# Substitutions in an antibody Fv against glutaredoxin

The target is a bacterial glutaredoxin: MAEVIIYRTQYCPYCDMAKRLFREMEVPFEEIDITHDPEARAELIQRTGGKRTVPQIFINGTSVGGFTDVQALRRSGELDTMLATQ

The starting Fv, numbered sequentially along each chain, is: VH: EVQLVESGGGLVQPGGSLRLSCAASGFTLSDYTIHWVRQAPGKGLEWVAYIHAYVSHTYYADSVKGRFTISADTSKNTAYLQMNSLRAEDTAVYYCAREIKSDPGTYILDRALDYWGQGTLVTVSS VL: DIQMTQSPSSLSASVGDRVTITCRASQSISDDLAWYQQKPGKAPKLLIYSASSLQSGVPSRFSGSRSGTDFTLTISSLQPEDFATYYCQQSYTGKLTFGQGTKVEIK

Folding the sequences together gives this model.
Amino acid sequence: MAEVIIYRTQYCPYCDMAKRLFREMEVPFEEIDITHDPEARAELIQRTGGKRTVPQIFINGTSVGGFTDVQALRRSGELDTMLATQ
Amino acid sequence: EVQLVESGGGLVQPGGSLRLSCAASGFTLSDYTIHWVRQAPGKGLEWVAYIHAYVSHTYYADSVKGRFTISADTSKNTAYLQMNSLRAEDTAVYYCAREIKSDPGTYILDRALDYWGQGTLVTVSS
Amino acid sequence: DIQMTQSPSSLSASVGDRVTITCRASQSISDDLAWYQQKPGKAPKLLIYSASSLQSGVPSRFSGSRSGTDFTLTISSLQPEDFATYYCQQSYTGKLTFGQGTKVEIK
């Protein structure tokens, strides 16, 4: 089962769209709410090489970007491949 | 070259309506959050509203909620501010501004405004 | 809502002076603070974002810093083109709030 992690804030429509995408695919995911968590926010920035945006989505530890990046991976078929790999 | 050009300001009576336009060039408007910020004569800056056209996400300052509507027409690369039930305290120069670059399909944690238009004056007076 | 208190409201300075403007947030806002310069009759111009990051094309004499909820804009050696009004702006919770402004005038 692939590990999917979504870094998000308390109010984030793109984050909700990403969650909906994975729910439609019946893929479980974990959310990390960074709204009031300076350590998680610093972790996000470090893991993405300096990005200060949400959502930031990780699949099996690999940074895949935000919602539109994941959507593009879904349209190309690459997302299914990543989710099937362990 | 990134540009934002406001238009549609003018003199209007209390209770009247105006529609402001913010024509964007040099970037795709739907990739960014667009803000309206106003400045009453001799006063400071007051945030009014923002829109992210791709996700149809809007948010309003309490002072304008229910009276103003922000919208966008992505085919014209233009944002709009429909202002209804105008009051004297709405008199201001209205700027549109672009939120600093974010990656596609994300929101930036720091909502700084990197490009501003020249502003359009709205005067609400009898 | 988060209040941003700027100080001073105005100051007089000479070319070459070191100028410091302070903005205090009413609660923690992390580094979600920007600084703008505005000249009369012109739109604001972004100087600093994320508390201390210099916007492209902005001279290096401008710098920003944070200590807790206190944010500082510093101009290391004031130039003739720096006489303007300066605003801070927070965006921590999604709403944008500006400070009341600091006018920098010729002494």
């Amino acid at each position: 089962m692939a590990e999917v992690i979504i870094y998000r804030t308390q109010y984030c429509p793109y984050c909700d769209m990403a969650k909906r995408l994975f729910r439609e695919m019946e893929v479980p995911f974990e959310e990390i709410d960074i709204t009031h968590d300076p350590e998680a926010r610093a972790e996000l920035i470090q893991r993405t090489g300096g990005k200060r945006t949400v959502p930031q989505i990780f699949i099996n530890g690999t940074s895949v970007g935000g919602f539109t990046d994941v959507q593009a991976l879904r349209r190309s078929g690459e997302l299914d491949t990543m989710l099937a790999t362990q | 070259e990134v540009q934002l050009v406001e238009s549609g300001g003018g003199l209007v009576q209390p209770g009247g309506s105006l529609r402001l336009s913010c024509a964007a060039s040099g970037f795709t408007l739907s990739d960014y959050t667009i803000h309206w910020v106003r400045q009453a004569p001799g006063k400071g800056l007051e945030w009014v509203a923002y829109i992210h056209a791709y996700v149809s996400h809007t948010y309003y300052a309490d002072s304008v909620k229910g009276r103003f509507t922000i919208s966008a027409d992505t085919s014209k690369n233009t944002a709009y501010l429909q202002m209804n039930s105008l009051r004297a305290e709405d008199t201001a120069v209205y700027y549109c501004a672009r939120e600093i670059k974010s990656d596609p399909g994300t929101y930036i944690l720091d909502r700084a405004l990197d490009y501003w238009g020249q502003g359009t004056l709205v005067t609400v007076s009898s | 809502d988060i209040q941003m208190t700027q100080s001073p409201s105005s100051l007089s300075a000479s070319v070459g002076d070191r100028v410091t403007i302070t903005c205090r947030a009413s609660q923690s806002i992390s580094d979600d603070l920007a600084w703008y310069q505005q000249k009369p009759g012109k739109a604001p111009k972004l100087l600093i974002y994320s508390a201390s990051s210099l916007q492209s094309g902005v001279p290096s004499r401008f710098s920003g810093s944070r200590s807790g909820t206190d944010f500082t804009l510093t101009i290391s050696s004031l130039q003739p083109e720096d006489f303007a009004t300066y605003y801070c702006q927070q965006s921590y919770t999604g709403k944008l709030t500006f400070g009341q402004g600091t006018k920098v005038e010729i002494k």

All structures and binding effects described here are computed, not measured.

## VH T106S

VH T106, in CDR-H3, rests against target T53 and V54. Introduced into the starting design, T106S produces a predicted loss in binding. The variant cannot be placed reliably on the target, but serine lacks threonine's methyl group, which may be needed for close packing.

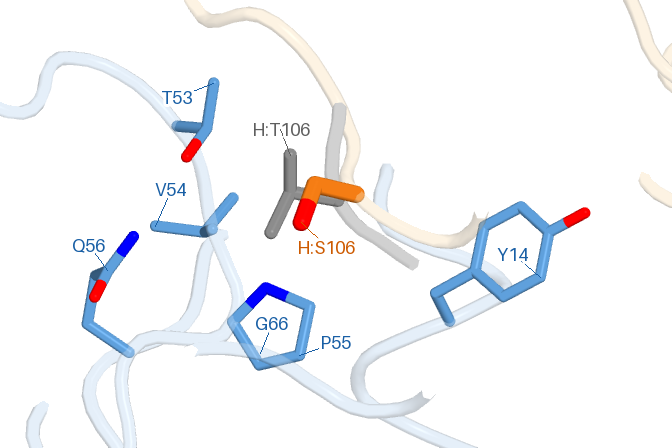
VH T106S near target T53, V54 and P55, with the old side chain gray, the new one orange and target residues blue. Dashes in these pictures mark polar contacts in a single prediction; some don't hold up in repeat predictions, and the text doesn't count them.

## VL Y92R

In CDR-L3, VL Y92 hydrogen-bonds to the backbone of target T35 and lies against H36. The Y92R variant is predicted to lose affinity. Its contacts are uncertain, although arginine removes the aromatic ring and may be repelled by nearby target R41.

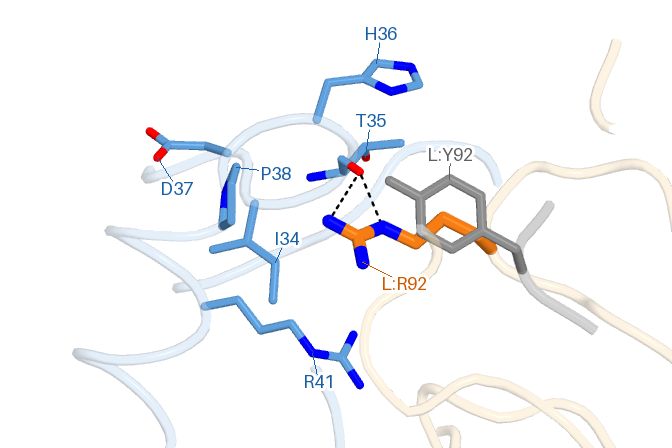
VL Y92R beside target T35, H36 and R41.

## VL D32I

VL D32, in CDR-L1, forms salt bridges with target R41 and R52. Bearing D32I, the binder is expected to bind less strongly. No dependable structure emerges, but isoleucine cannot pair with either arginine, a likely cause of the loss.

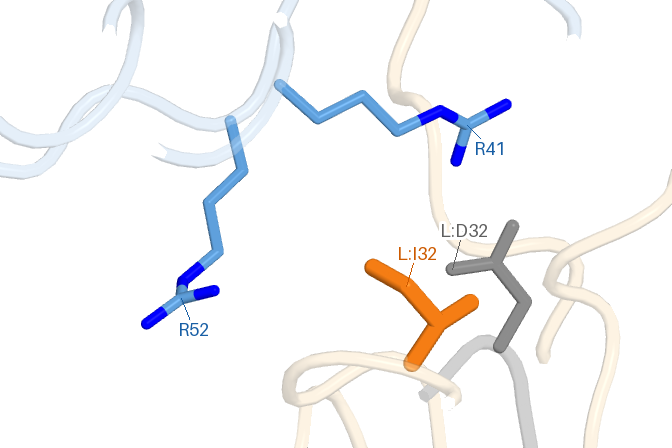
VL D32I with target R41 and R52.

## VH G105D

VH G105, in CDR-H3, shares a backbone hydrogen bond with target F67. Introducing G105D lowers predicted binding and leaves the binding geometry unresolved. Glycine allows close approaches and unusual backbone angles, either of which aspartate could prevent.

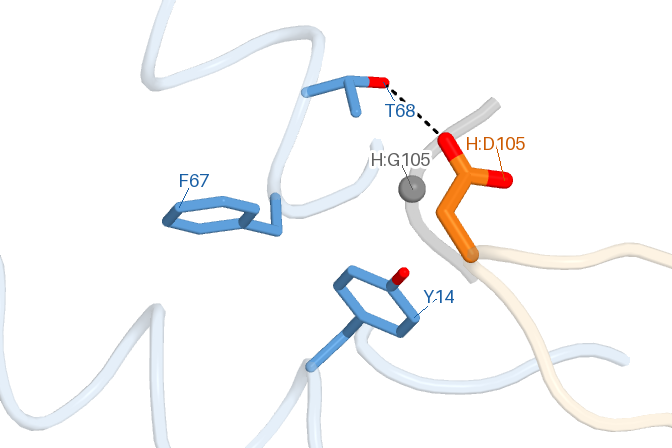
VH G105D near target Y14, F67 and T68.

## VH Y50Q and VH Y107H

VH Y50, in CDR-H2, grazes target Y11, while VH Y107, in CDR-H3, bonds backbone to backbone with target V54. The variant combining Y50Q and Y107H is predicted to gain affinity and becomes the best design so far.

VH Q50 makes no consistent contact. VH H107 keeps the backbone bond, packs against target C12, P13 and Y14, and hydrogen-bonds to the Y14 backbone. Elsewhere, VH H57 gains a hydrogen bond to target D16, and VL Y92 packs against target T35. Histidine's compact, polar ring may suit this site, but neither substitution is tested alone. Both are carried forward.

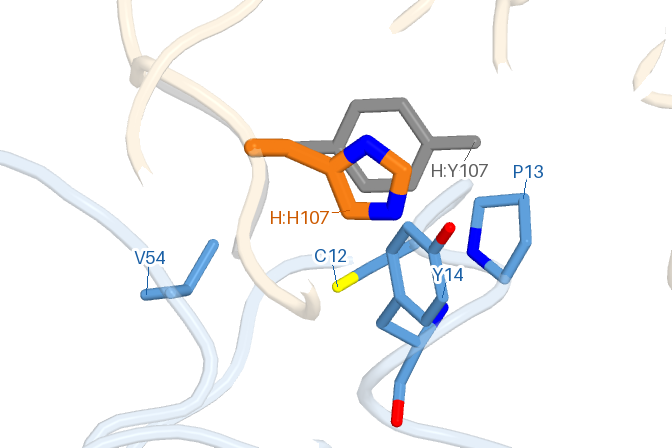
VH Y107H among target C12, P13, Y14 and V54.

## VH G105L and VL Y92Q

VH G105 bonds to the backbone of target F67, and VL Y92 now contacts target T35 and R41. Bearing G105L and Y92Q, the binder is predicted to bind far less strongly. Without a trustworthy model of the complex, crowding by leucine and loss of the tyrosine ring both remain possible causes.

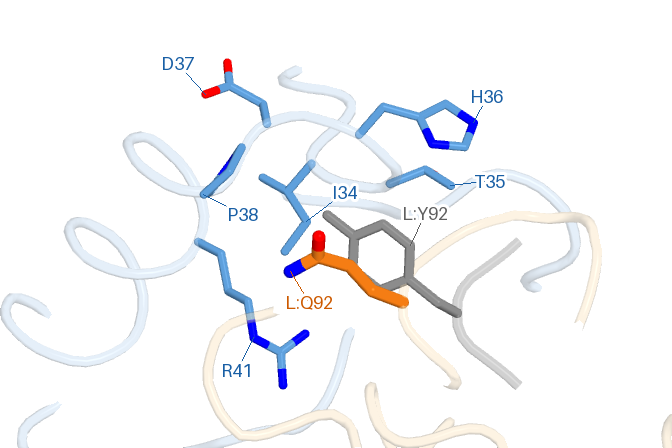
VL Y92Q near target T35, H36 and R41.

## VL G94I

VL G94, in CDR-L3, only brushes target Y11. Introduced into the best design so far, G94I produces a computed loss in binding. The new contacts cannot be assigned; the branched side chain may fit poorly or distort the loop.

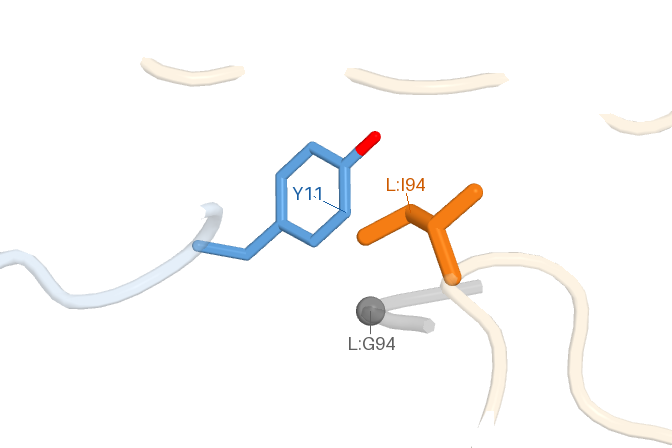
VL G94I beside target Y11.

## VH G105H

Here histidine replaces VH G105, the backbone partner of target F67, with no accompanying change. The G105H variant is expected to suffer a large loss of affinity, and its placement is uncertain. Acidic, aliphatic and aromatic replacements have all accompanied losses, suggesting little tolerance for a side chain here.

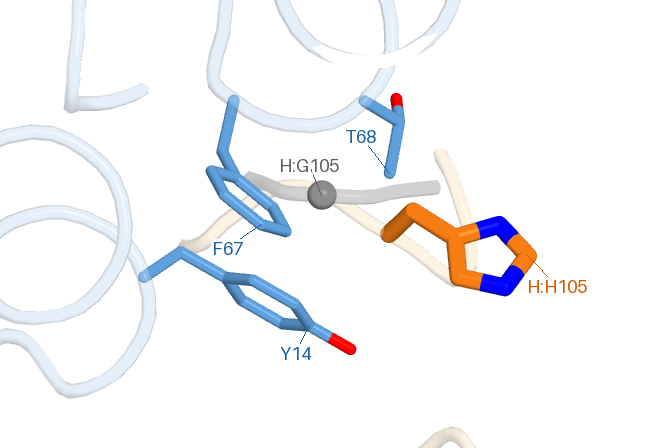
VH G105H with target Y14, F67 and T68.

## VL D32L

In the best design so far, VL D32 forms a salt bridge with target R41. Bearing D32L, the binder is predicted to bind much less strongly. No reliable complex is obtained, but leucine, like isoleucine, probably leaves the arginine without its countercharge.

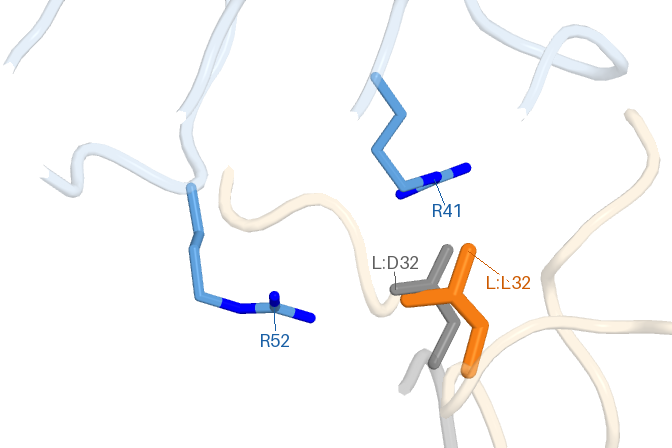
VL D32L near target R41 and R52.

## VH T106S and VH H107Y

VH T106 lies against target T53 and V54, while VH H107 engages target C12, P13, Y14 and V54. Introduced together, T106S and the reversion H107Y produce a predicted loss in binding.

VH S106 touches only target T53. VH Y107 packs against target Y11, C12, P13 and V54 and keeps the V54 backbone bond, but lacks the bond to Y14. VH G105 loses its bond to target F67, VL S30 leaves target R41, and the salt bridge to target R52 passes from VL D31 to VL D32. Serine is already unfavorable alone in the starting design, so the reversion's share is unclear.

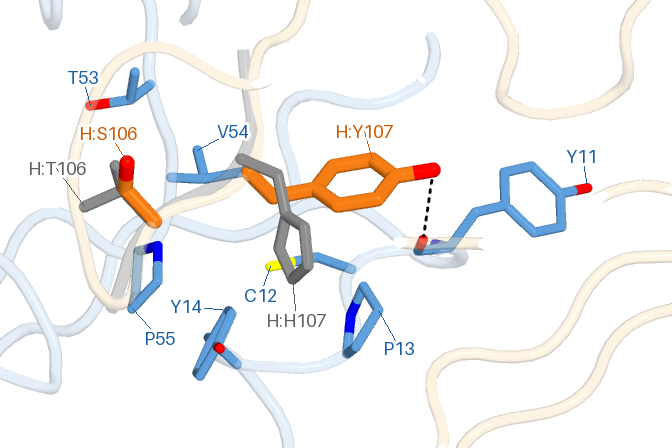
VH H107Y and T106S among target Y11, C12, P13, Y14, T53 and V54.

## VL D31E and VL G94F

VL D31, in CDR-L1, forms a salt bridge with target R52, and VL G94 skims target Y11. The variant with D31E and G94F is predicted to lose affinity.

VL F94 packs against target Y11, but VL E31 hardly reaches target R52, and VL S30 loses contact with target R41. The lost salt bridge may outweigh the aromatic contact, or bulk at VL position 94 may itself be costly, as G94I suggests.

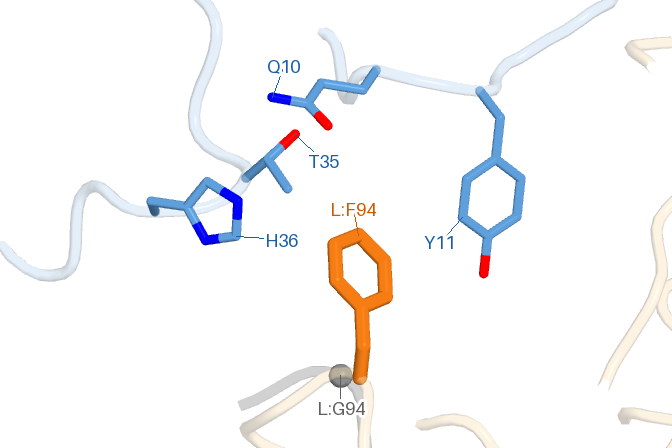
VL G94F near target Q10 and Y11, with the old binder superimposed on the new pose.

## VH P104N

VH P104, in CDR-H3, hydrogen-bonds through its backbone to target T68. Bearing P104N, the binder has about the same predicted strength, so proline stays.

VH N104 keeps that bond and adds others to the target T68 backbone and D69. VH T106 gains packing with target P55, while packing is lost between VH H57 and target P13 and between VL Y92 and target T35. These changes plausibly cancel.

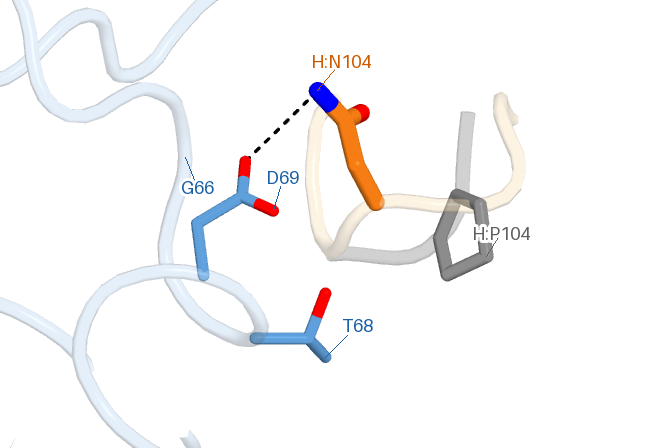
VH P104N beside target G66, T68 and D69.

## VH H52I

VH H52, in CDR-H2, sits against target P13 and Y14. Introduced into the best design so far, H52I produces a large predicted gain in binding and is carried forward.

VH I52 touches the same residues. VH V55 shifts from target P13 to Y14, VH H57 loses its bond to target D16, and VL S30 loses packing with target R41. The contacts alone do not explain the gain; a nonpolar side chain may simply match the proline and tyrosine rings better and cost less to bury.

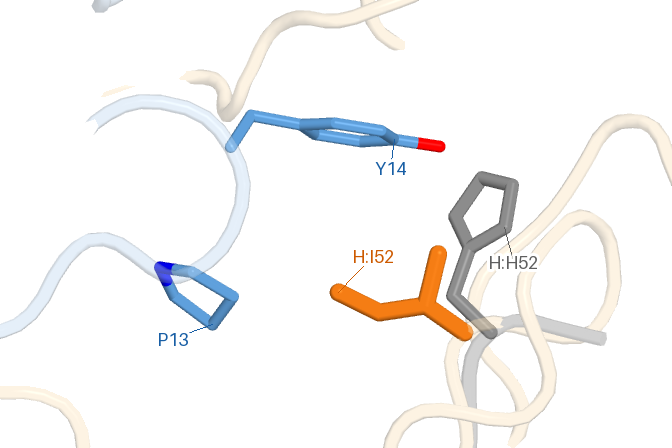
VH H52I with target P13 and Y14, the old binder superimposed on the new pose.

## VL D32E

VL D32 still pairs with target R41. The D32E variant is expected to have roughly unchanged affinity and is not retained.

VL E32 preserves the salt bridge. Target R52 gains contacts with VH D110 and VL D31, and VH V55 trades target M17 for P13. VH L109 leaves target R41, and VL Y92 loses its bond to target T35. Set beside D32I and D32L, this suggests that charge matters more than length.

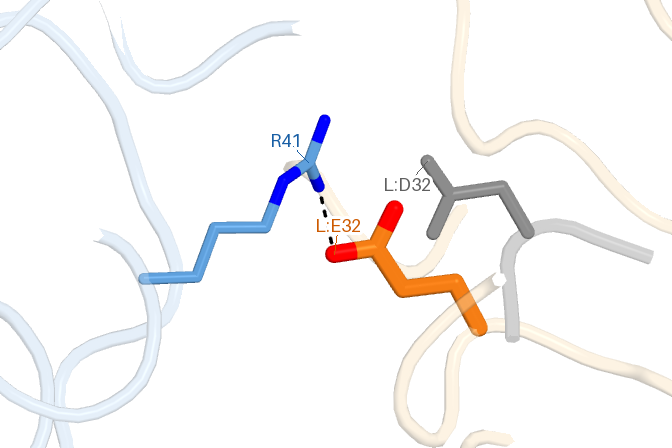
VL D32E beside target R41.

## VH T58F

VH T58, in CDR-H2, has no persistent contact with the target. Bearing T58F, the binder is computed to bind far less strongly. VH F58 has none either, while VH Y54 gains contacts with target T68 and Q71. These contacts do not account for the loss, which might reflect a reshaped loop.

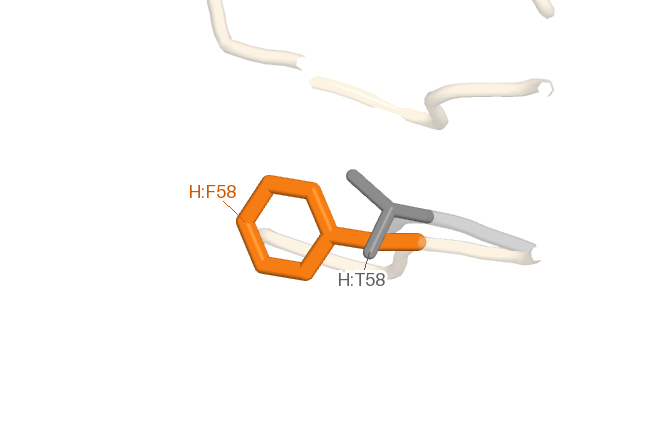
VH T58F, with no target residue close enough to draw.

## VH I108N

VH I108, in CDR-H3, leans on target T53. Introducing I108N produces a predicted gain in binding, and the substitution is kept.

VH N108 only grazes target R52 and T53, while VH Q50 gains a hydrogen bond to target Y11. Local contacts offer little explanation, though a polar side chain may suit these polar neighbors or let the loop settle differently.

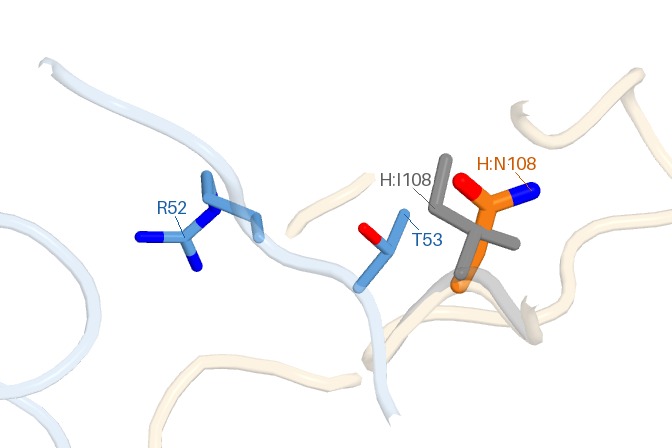
VH I108N near target R52 and T53.

## The final design and what the target favors

The best design overall carries VH Y50Q, H52I, Y107H and I108N. It is predicted to bind far better than the starting Fv, and its interface is modelled with confidence.

Its sequence is: VH: EVQLVESGGGLVQPGGSLRLSCAASGFTLSDYTIHWVRQAPGKGLEWVAQIIAYVSHTYYADSVKGRFTISADTSKNTAYLQMNSLRAEDTAVYYCAREIKSDPGTHNLDRALDYWGQGTLVTVSS VL: DIQMTQSPSSLSASVGDRVTITCRASQSISDDLAWYQQKPGKAPKLLIYSASSLQSGVPSRFSGSRSGTDFTLTISSLQPEDFATYYCQQSYTGKLTFGQGTKVEIK

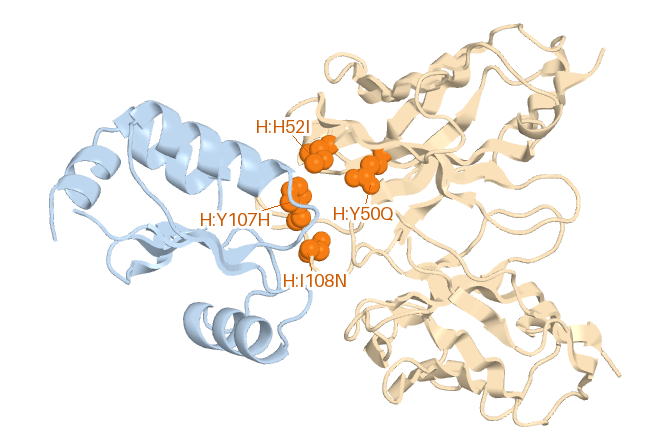
The final complex, with the target pale blue, the binder pale orange and the substituted side chains as orange spheres.

The predictions favor a CDR-H3 that pairs with the target backbone, joining VH G105, H107 and L109 to target F67, V54 and R52, respectively. In VH, they prefer glycine at 105, threonine at 106 and asparagine over isoleucine at 108, and accept proline or asparagine at 104. VH H107 is supported only together with VH Q50. VH L109 and the salt bridge from VH D103 to target K51 persist but are untested.

Around this loop, the predictions favor nonpolar isoleucine at VH 52 against target P13 and Y14, an acidic residue at VL 32 facing target R41, and tyrosine at VL 92 beside target T35. They argue against hydrophobic replacements at VL 32 and against added bulk at VH 105, VL 94 or VH 58, even though the last makes no steady contact with the target.